# Changing a minibinder against a DinB family protein

The target was a DinB family protein, or possibly one domain of it, from a Flavobacteriales bacterium. The binder was a 63-residue miniprotein with three helices.

Target sequence: MKYEKTTKLYLDKLAVYQEEHLQAIPPDEGWSLGQVYVHLILANDHFFLKNAKRCLSKEDTQRGGRKNRNGKIIFLLGGFPNMKYKMPKAVEVIPRPPESLEELRGKLLKSIDIGKEIAKQLEGYDPKEKIQHPAFGYLNAKEWFNMCEMHFRHHLRQIKSLEKFLSIRNN

Starting binder: SKDERIVKEFRKFLRKRIRGVKKDLKDLGPDEGDIENLKHLQTLLKNVKTAEDVDKMKIEFAL

A model of the two together, with the target as the first chain:
Amino acid sequence: MKYEKTTKLYLDKLAVYQEEHLQAIPPDEGWSLGQVYVHLILANDHFFLKNAKRCLSKEDTQRGGRKNRNGKIIFLLGGFPNMKYKMPKAVEVIPRPPESLEELRGKLLKSIDIGKEIAKQLEGYDPKEKIQHPAFGYLNAKEWFNMCEMHFRHHLRQIKSLEKFLSIRNN
Amino acid sequence: SKDERIVKEFRKFLRKRIRGVKKDLKDLGPDEGDIENLKHLQTLLKNVKTAEDVDKMKIEFAL
Repeated sequence: MKYEKTTKLYLDKLAVYQEEHLQAIPPDEGWSLGQVYVHLILANDHFFLKNAKRCLSKEDTQRGGRKNRNGKIIFLLGGFPNMKYKMPKAVEVIPRPPESLEELRGKLLKSIDIGKEIAKQLEGYDPKEKIQHPAFGYLNAKEWFNMCEMHFRHHLRQIKSLEKFLSIRNN
Repeated sequence: SKDERIVKEFRKFLRKRIRGVKKDLKDLGPDEGDIENLKHLQTLLKNVKTAEDVDKMKIEFAL
């Protein structure tokens, strides 16, 4: 399953980081490694997996509805397109840095396990129960779940750039 | 104030997204999903009043 492959990659990378790597801010003043991991966990827990669960339980869903053009593209290609609209810095979601590797690993494992449980429930899902994504249109439970892995893959370029900045070598 | 700036900037962001969807509809032709997305964005813009509203909504736009 792509979800397990991509999440394992993130776990394996985390296992070779040191505490100081989590906090170091890159020269462009973007996010630290710790902040990228926290962002991914928060997006899964409070958005993608939350809405997948709501679709599965029929909570505040609509039967039917369509993906917009960008949504059709991401699910056809299996990955996020180049996004044209970035949030301004004044309203940017700035992830809290984690306190430790131990805390971050624990939260990541918990989030991954929730995703695995949702994946089991998808075998009987109703594809017409949908919730609207503000960028991609109406998505069903499977599509909301699949966004977790797509989002992890989307951030790999950022992760690799940070690893290069920190001189972290991964084979 | 800081809260007023946050609301103002988020509303500006929403207006930029709305203009982009309108441009796509003009340039690429009609699409039911884009029309529904436009209505959704317009509803968000109408309803965002406080910094707390921004905090609740902004995770859905963070990639």

The site combined a basic stretch of the target (R66 to K72), a largely nonpolar loop (Y85 to V93) and a patch around F47 and P134. Structures and outcomes here are a model's predictions, presumably reasonable but not measured. Each step changed the binder in the best design so far, the incumbent.

## Step 1: D34->W/E36->Y

In helix 2, D34 formed a salt bridge and a backbone hydrogen bond with target R69, while E36 grazed target R66 and Y138. Were the binder to take on both changes, the predicted result would be a loss of binding. The variant could not be placed reliably, perhaps because bulky rings had displaced acids beside a basic surface.

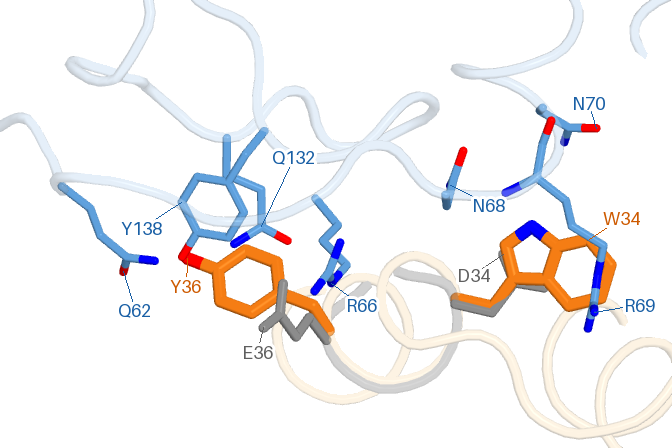
D34->W/E36->Y overlaid on the incumbent's pose near target R66, R69 and Y138, with old side chains gray, new ones orange and target residues blue. Each close-up shows one of several predicted models, with close polar atoms joined by dashes; the text counts only contacts that most of the models share.

## Step 2: E60->N/A62->R

E60, in helix 3, rested against target F47 and P134, and A62, in the tail, against target V93. The predicted interaction suffered, and the pose became uncertain. Either shortening residue 60 or bringing a large cation to a nonpolar spot could have been responsible.

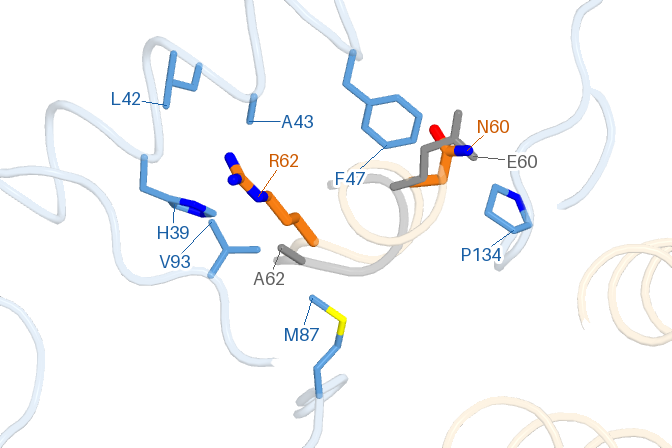
E60->N/A62->R with target F47, V93 and P134.

## Step 3: L41->D/E60->D

L41, in helix 2, brushed target P134, which E60 also touched. Judged against the incumbent, the variant's predicted hold was looser. No dependable pose emerged; short, charged aspartates probably suited this nonpolar patch poorly.

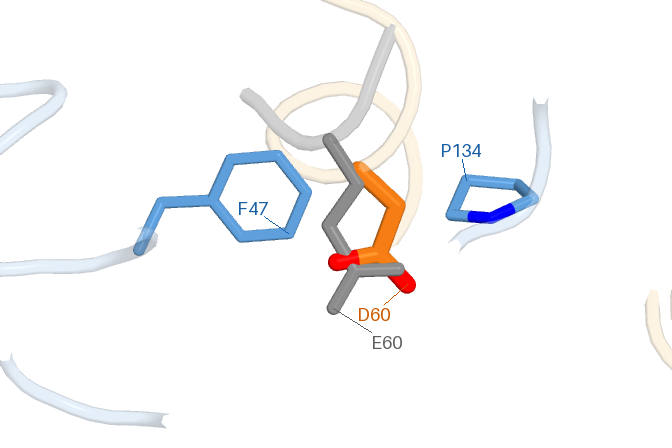
E60->D with target F47 and P134.

## Step 4: D34->N

This change removed the charge that paired with target R69 while keeping the side chain's shape. Predicted binding was reduced, and the binder's placement became doubtful. The salt bridge therefore seemed important.

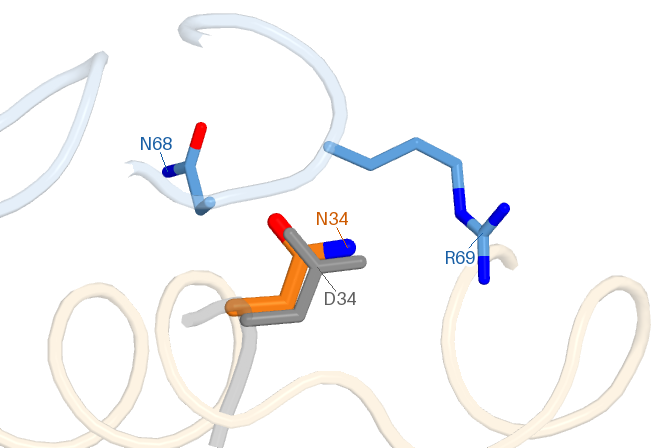
D34->N with target N68 and R69.

## Step 5: E60->Q

The glutamate lying against target F47 and P134 became its neutral amide. With the incumbent as baseline, this raised predicted affinity. Q60 kept both contacts, and binder L28 gained a backbone hydrogen bond to target R69. Glutamine likely offered the same reach without the cost of a charge against nonpolar rings. The variant became the incumbent.

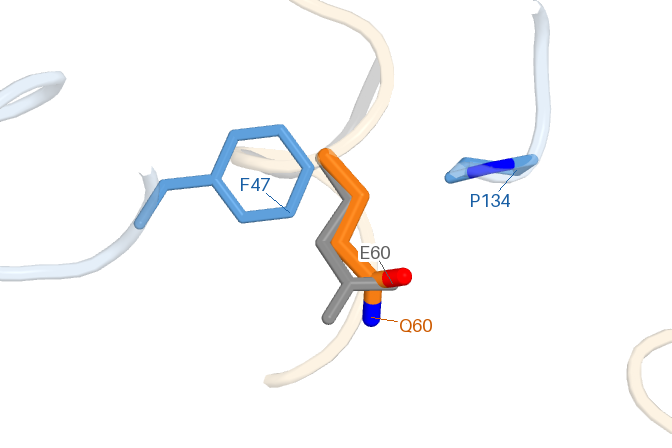
E60->Q with target F47 and P134.

## Step 6: L28->M/N37->E

L28, ending helix 1, contacted target R69; N37, in helix 2, hydrogen-bonded to target N68, Q132 and the P134 backbone. Predicted binding deteriorated sharply, leaving no trustworthy pose. Glutamate cannot donate hydrogen bonds as asparagine does, a possible cause, though methionine may have contributed.

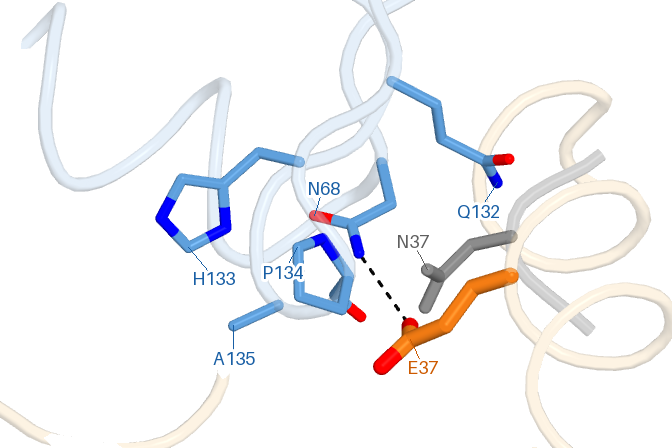
N37->E with target N68, Q132 and P134.

## Step 7: E36->Q/K58->R

E36 touched target Y138 and hydrogen-bonded to the target's R66 backbone; K58, in helix 3, lay along target M87 and V93. Taking on both changes left predicted binding about the same. R58 added a hydrogen bond to the target's V91 backbone, but Q36 lost its bond, and binder I6, F13 and V54 lost contacts with the nonpolar loop. Gains and losses may have cancelled, and the incumbent stayed.

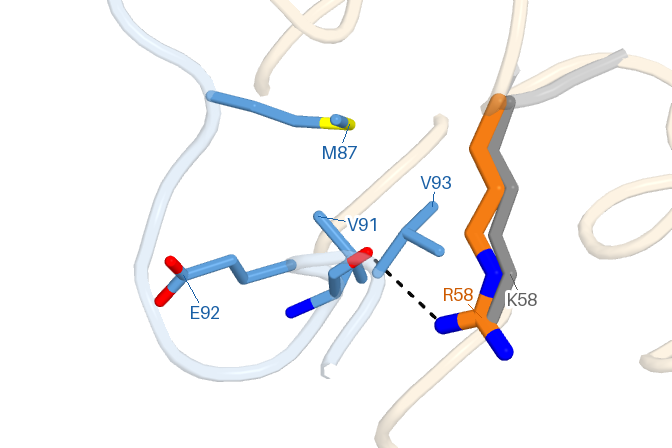
K58->R with target M87, V91 and V93.

## Step 8: Q60->I

Q60, against target F47 and P134, became a branched hydrocarbon. The predicted interaction suffered badly. I60 kept both contacts, and binder D24 and H40 even gained polar partners, so the contacts did not explain the loss.

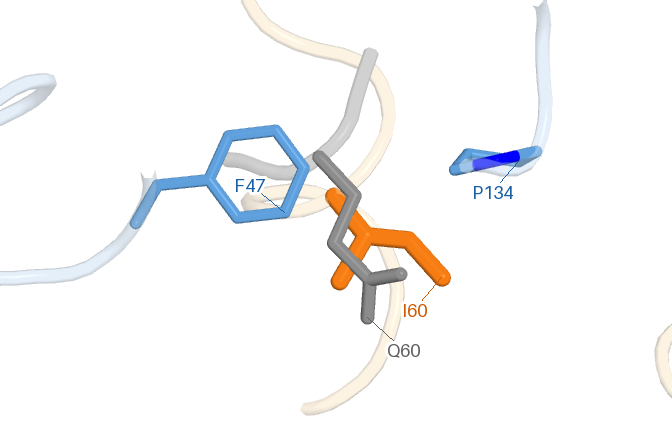
Q60->I with target F47 and P134.

## Step 9: Q60->V

The same glutamine gave way to the smaller valine. Against the incumbent, the predicted hold was much looser, although V60 still met target F47 and P134. Both valine and isoleucine branch near the backbone and lack a polar tip, and either feature might have mattered.

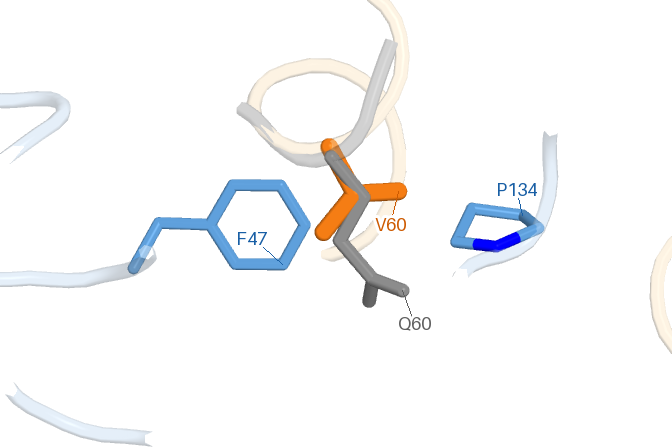
Q60->V with target F47 and P134.

## Step 10: D34->N/L44->I

D34 still paired with target R69, and L44, in helix 2, skimmed target P134. Predicted binding was greatly reduced. I44 remained peripheral, whereas N34 hardly reached R69, and binder L28, G29 and D31 lost interactions with it too. Together with step 4, this suggested that the aspartate held the neighboring loop against the arginine.

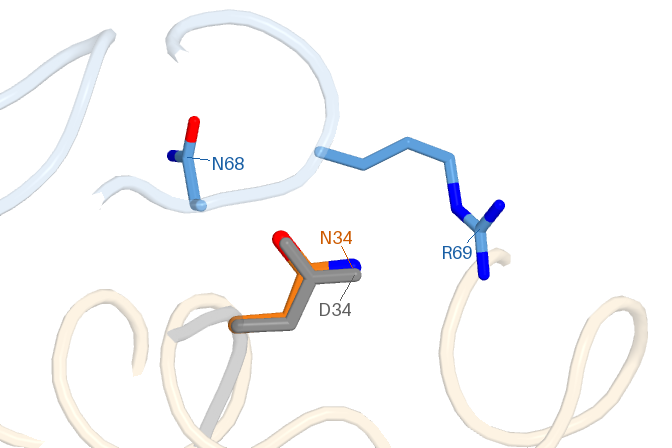
D34->N with target N68 and R69.

## Step 11: I59->H

I59, in helix 3, lay at the fringe of target A43, F47 and V93. Relative to the incumbent, histidine lowered predicted affinity steeply. H59 pressed against V93 alone; a polar ring may have fitted these nonpolar surroundings poorly.

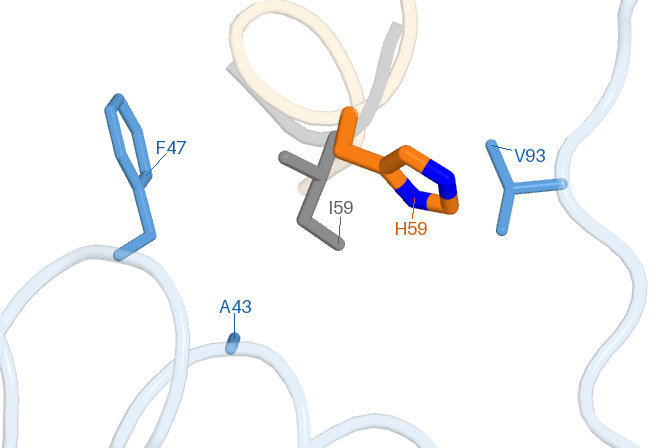
I59->H with target A43, F47 and V93.

## Step 12: D24->I/K58->R

D24, in helix 1, only grazed target R69, and K58 lay along target M87 and V93. Predicted binding improved greatly over the incumbent. I24 settled against R69, and R58 again hydrogen-bonded to the target's V91 backbone. Binder F10 gained target M87 and binder I59 gained target A43, while some other contacts with the nonpolar loop lapsed.

Added nonpolar contact and the arginine's bond plausibly helped, but neither change was tested alone, and R58 had brought no net gain in step 7. Both were carried forward.

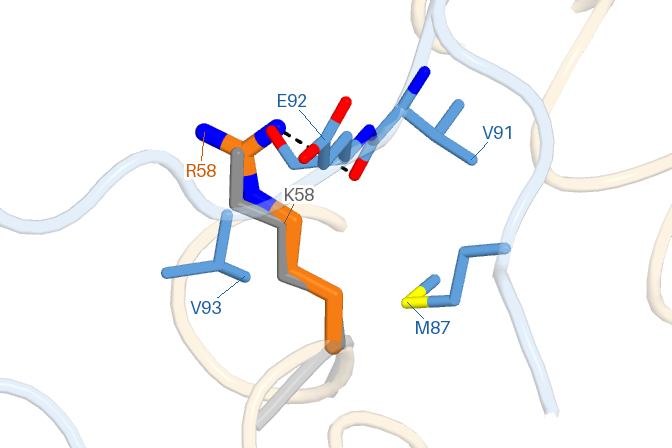
K58->R with target M87, V91 and V93.

## Step 13: F10->L/L41->F

F10, in helix 1, rested on target M87 and V91, and L41 sat just at the edge of target P134. With both replaced, the predicted result was a large loss of binding. F41 reached P134, but L10 scarcely met its partners. The missing ring at position 10 was a plausible cause, as was crowding by F41.

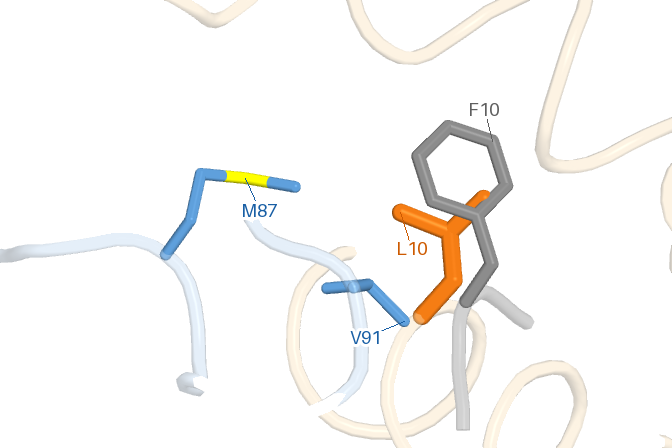
F10->L with target M87 and V91.

## Step 14: R58->K/Q60->N

R58 bonded to the target's V91 backbone, and Q60 spanned target F47 and P134. The predicted interaction suffered heavily. K58 kept nonpolar contacts but lost the hydrogen bond, and N60 no longer reached P134. Both replacements were probably too short.

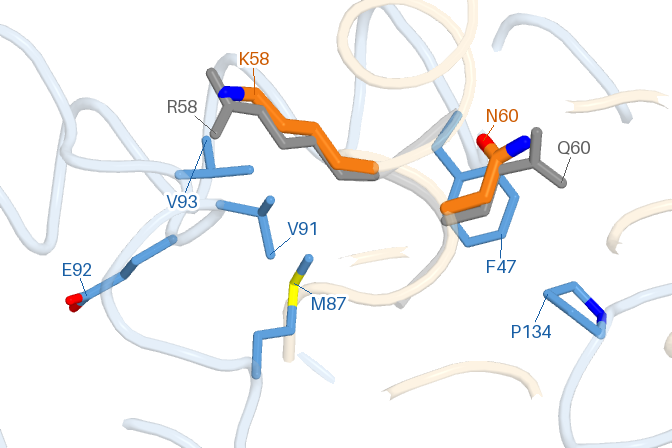
R58->K/Q60->N with target F47, V91, V93 and P134.

## Step 15: E36->R/N37->K

E36 leaned on target Y138, and N37 hydrogen-bonded to target N68 and the P134 backbone. The variant's predicted hold was far looser than the incumbent's, with no credible placement. The new cations may have been repelled by the target's basic stretch.

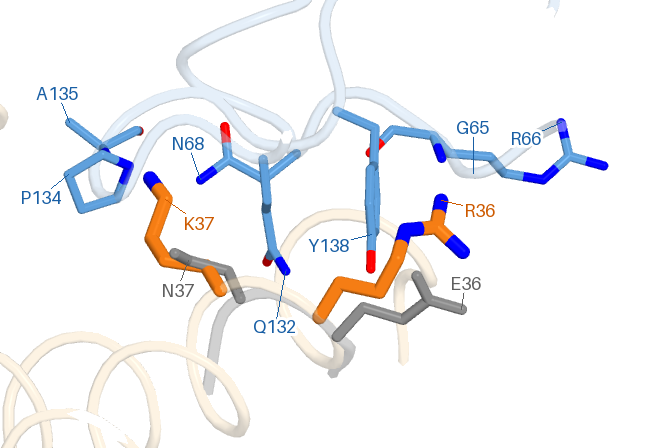
E36->R/N37->K overlaid on the incumbent's pose near target R66, N68, P134 and Y138.

## Step 16: Q60->T/A62->I

Q60 contacted target F47 and P134, while A62 now only brushed target H39, M87 and V93. Predicted binding was reduced. T60 kept its partners and I62 met target H39, A43 and V93, but binder F10 lost M87 and binder I59 lost A43. Threonine shares the branching of valine and isoleucine, a possible liability, though I62 could also have shifted the fit.

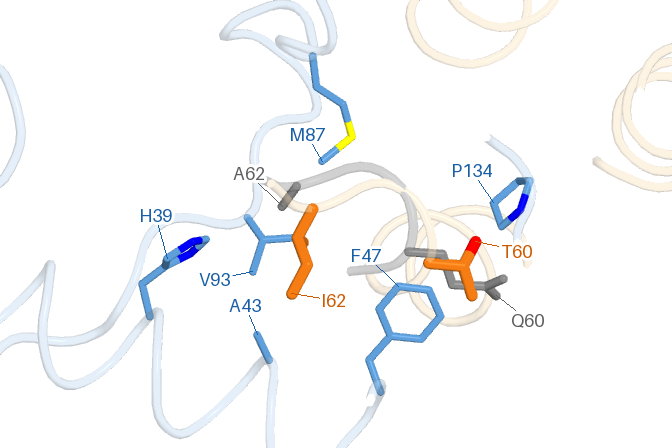
Q60->T/A62->I with target H39, A43, F47, V93 and P134.

## Step 17: N37->T/L44->M

N37 bonded to target N68 and the P134 backbone, and L44 had marginal contact with P134. Compared with the incumbent, the pair raised predicted affinity. T37 kept only the N68 bond, and M44 stayed marginal. Elsewhere, binder P30 and E36 gained backbone hydrogen bonds to target R69 and Q132, respectively, while binder I24 and I59 lost their contacts. The binder may have reseated slightly, but neither change could be credited alone. Both were kept.

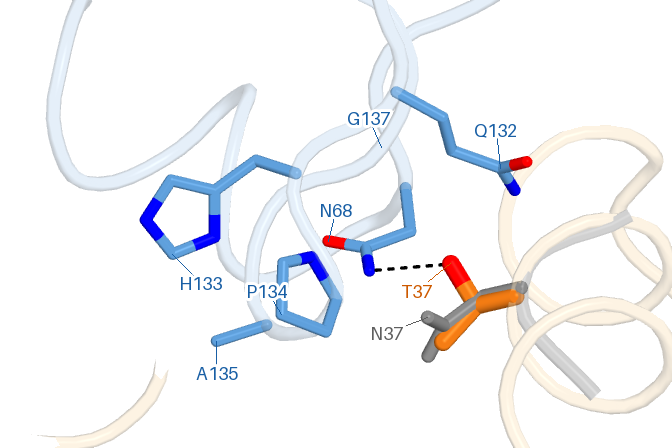
N37->T with target N68, Q132 and P134.

## The best design

The best design carried D24->I/N37->T/L44->M/K58->R/E60->Q. It was predicted to bind far better than the start, with a confidently modelled interface.

Final binder: SKDERIVKEFRKFLRKRIRGVKKILKDLGPDEGDIETLKHLQTMLKNVKTAEDVDKMRIQFAL

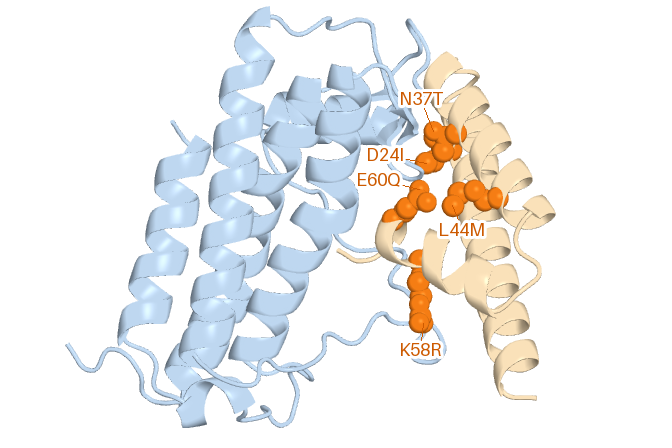
The final complex, with the target pale blue, the binder pale orange and side chains that differ from the start as orange spheres.

## What this target wants from a binder

The predictions favored an acid at binder position 34, paired with target R69 and supported by the backbone of binder residues 28 to 30. Even asparagine fell short there. Position 37 appeared to suit a small, neutral hydrogen-bonding side chain facing target N68; variants with a charge there fared badly, as did one with cations at both 36 and 37.

Against target F47 and P134, the predictions favored long, neutral glutamine at binder position 60 over glutamate, and disfavored every variant with a shorter or branched residue there. Position 59 did better as isoleucine than histidine.

Along the target's M87 to V93 loop, the best models used aromatic binder F10 and F13, with R58 reaching the V91 backbone. Support for F10 and R58, like that for I24, T37 and M44, came only from paired changes. Extra contacts alone were a poor guide to predicted binding.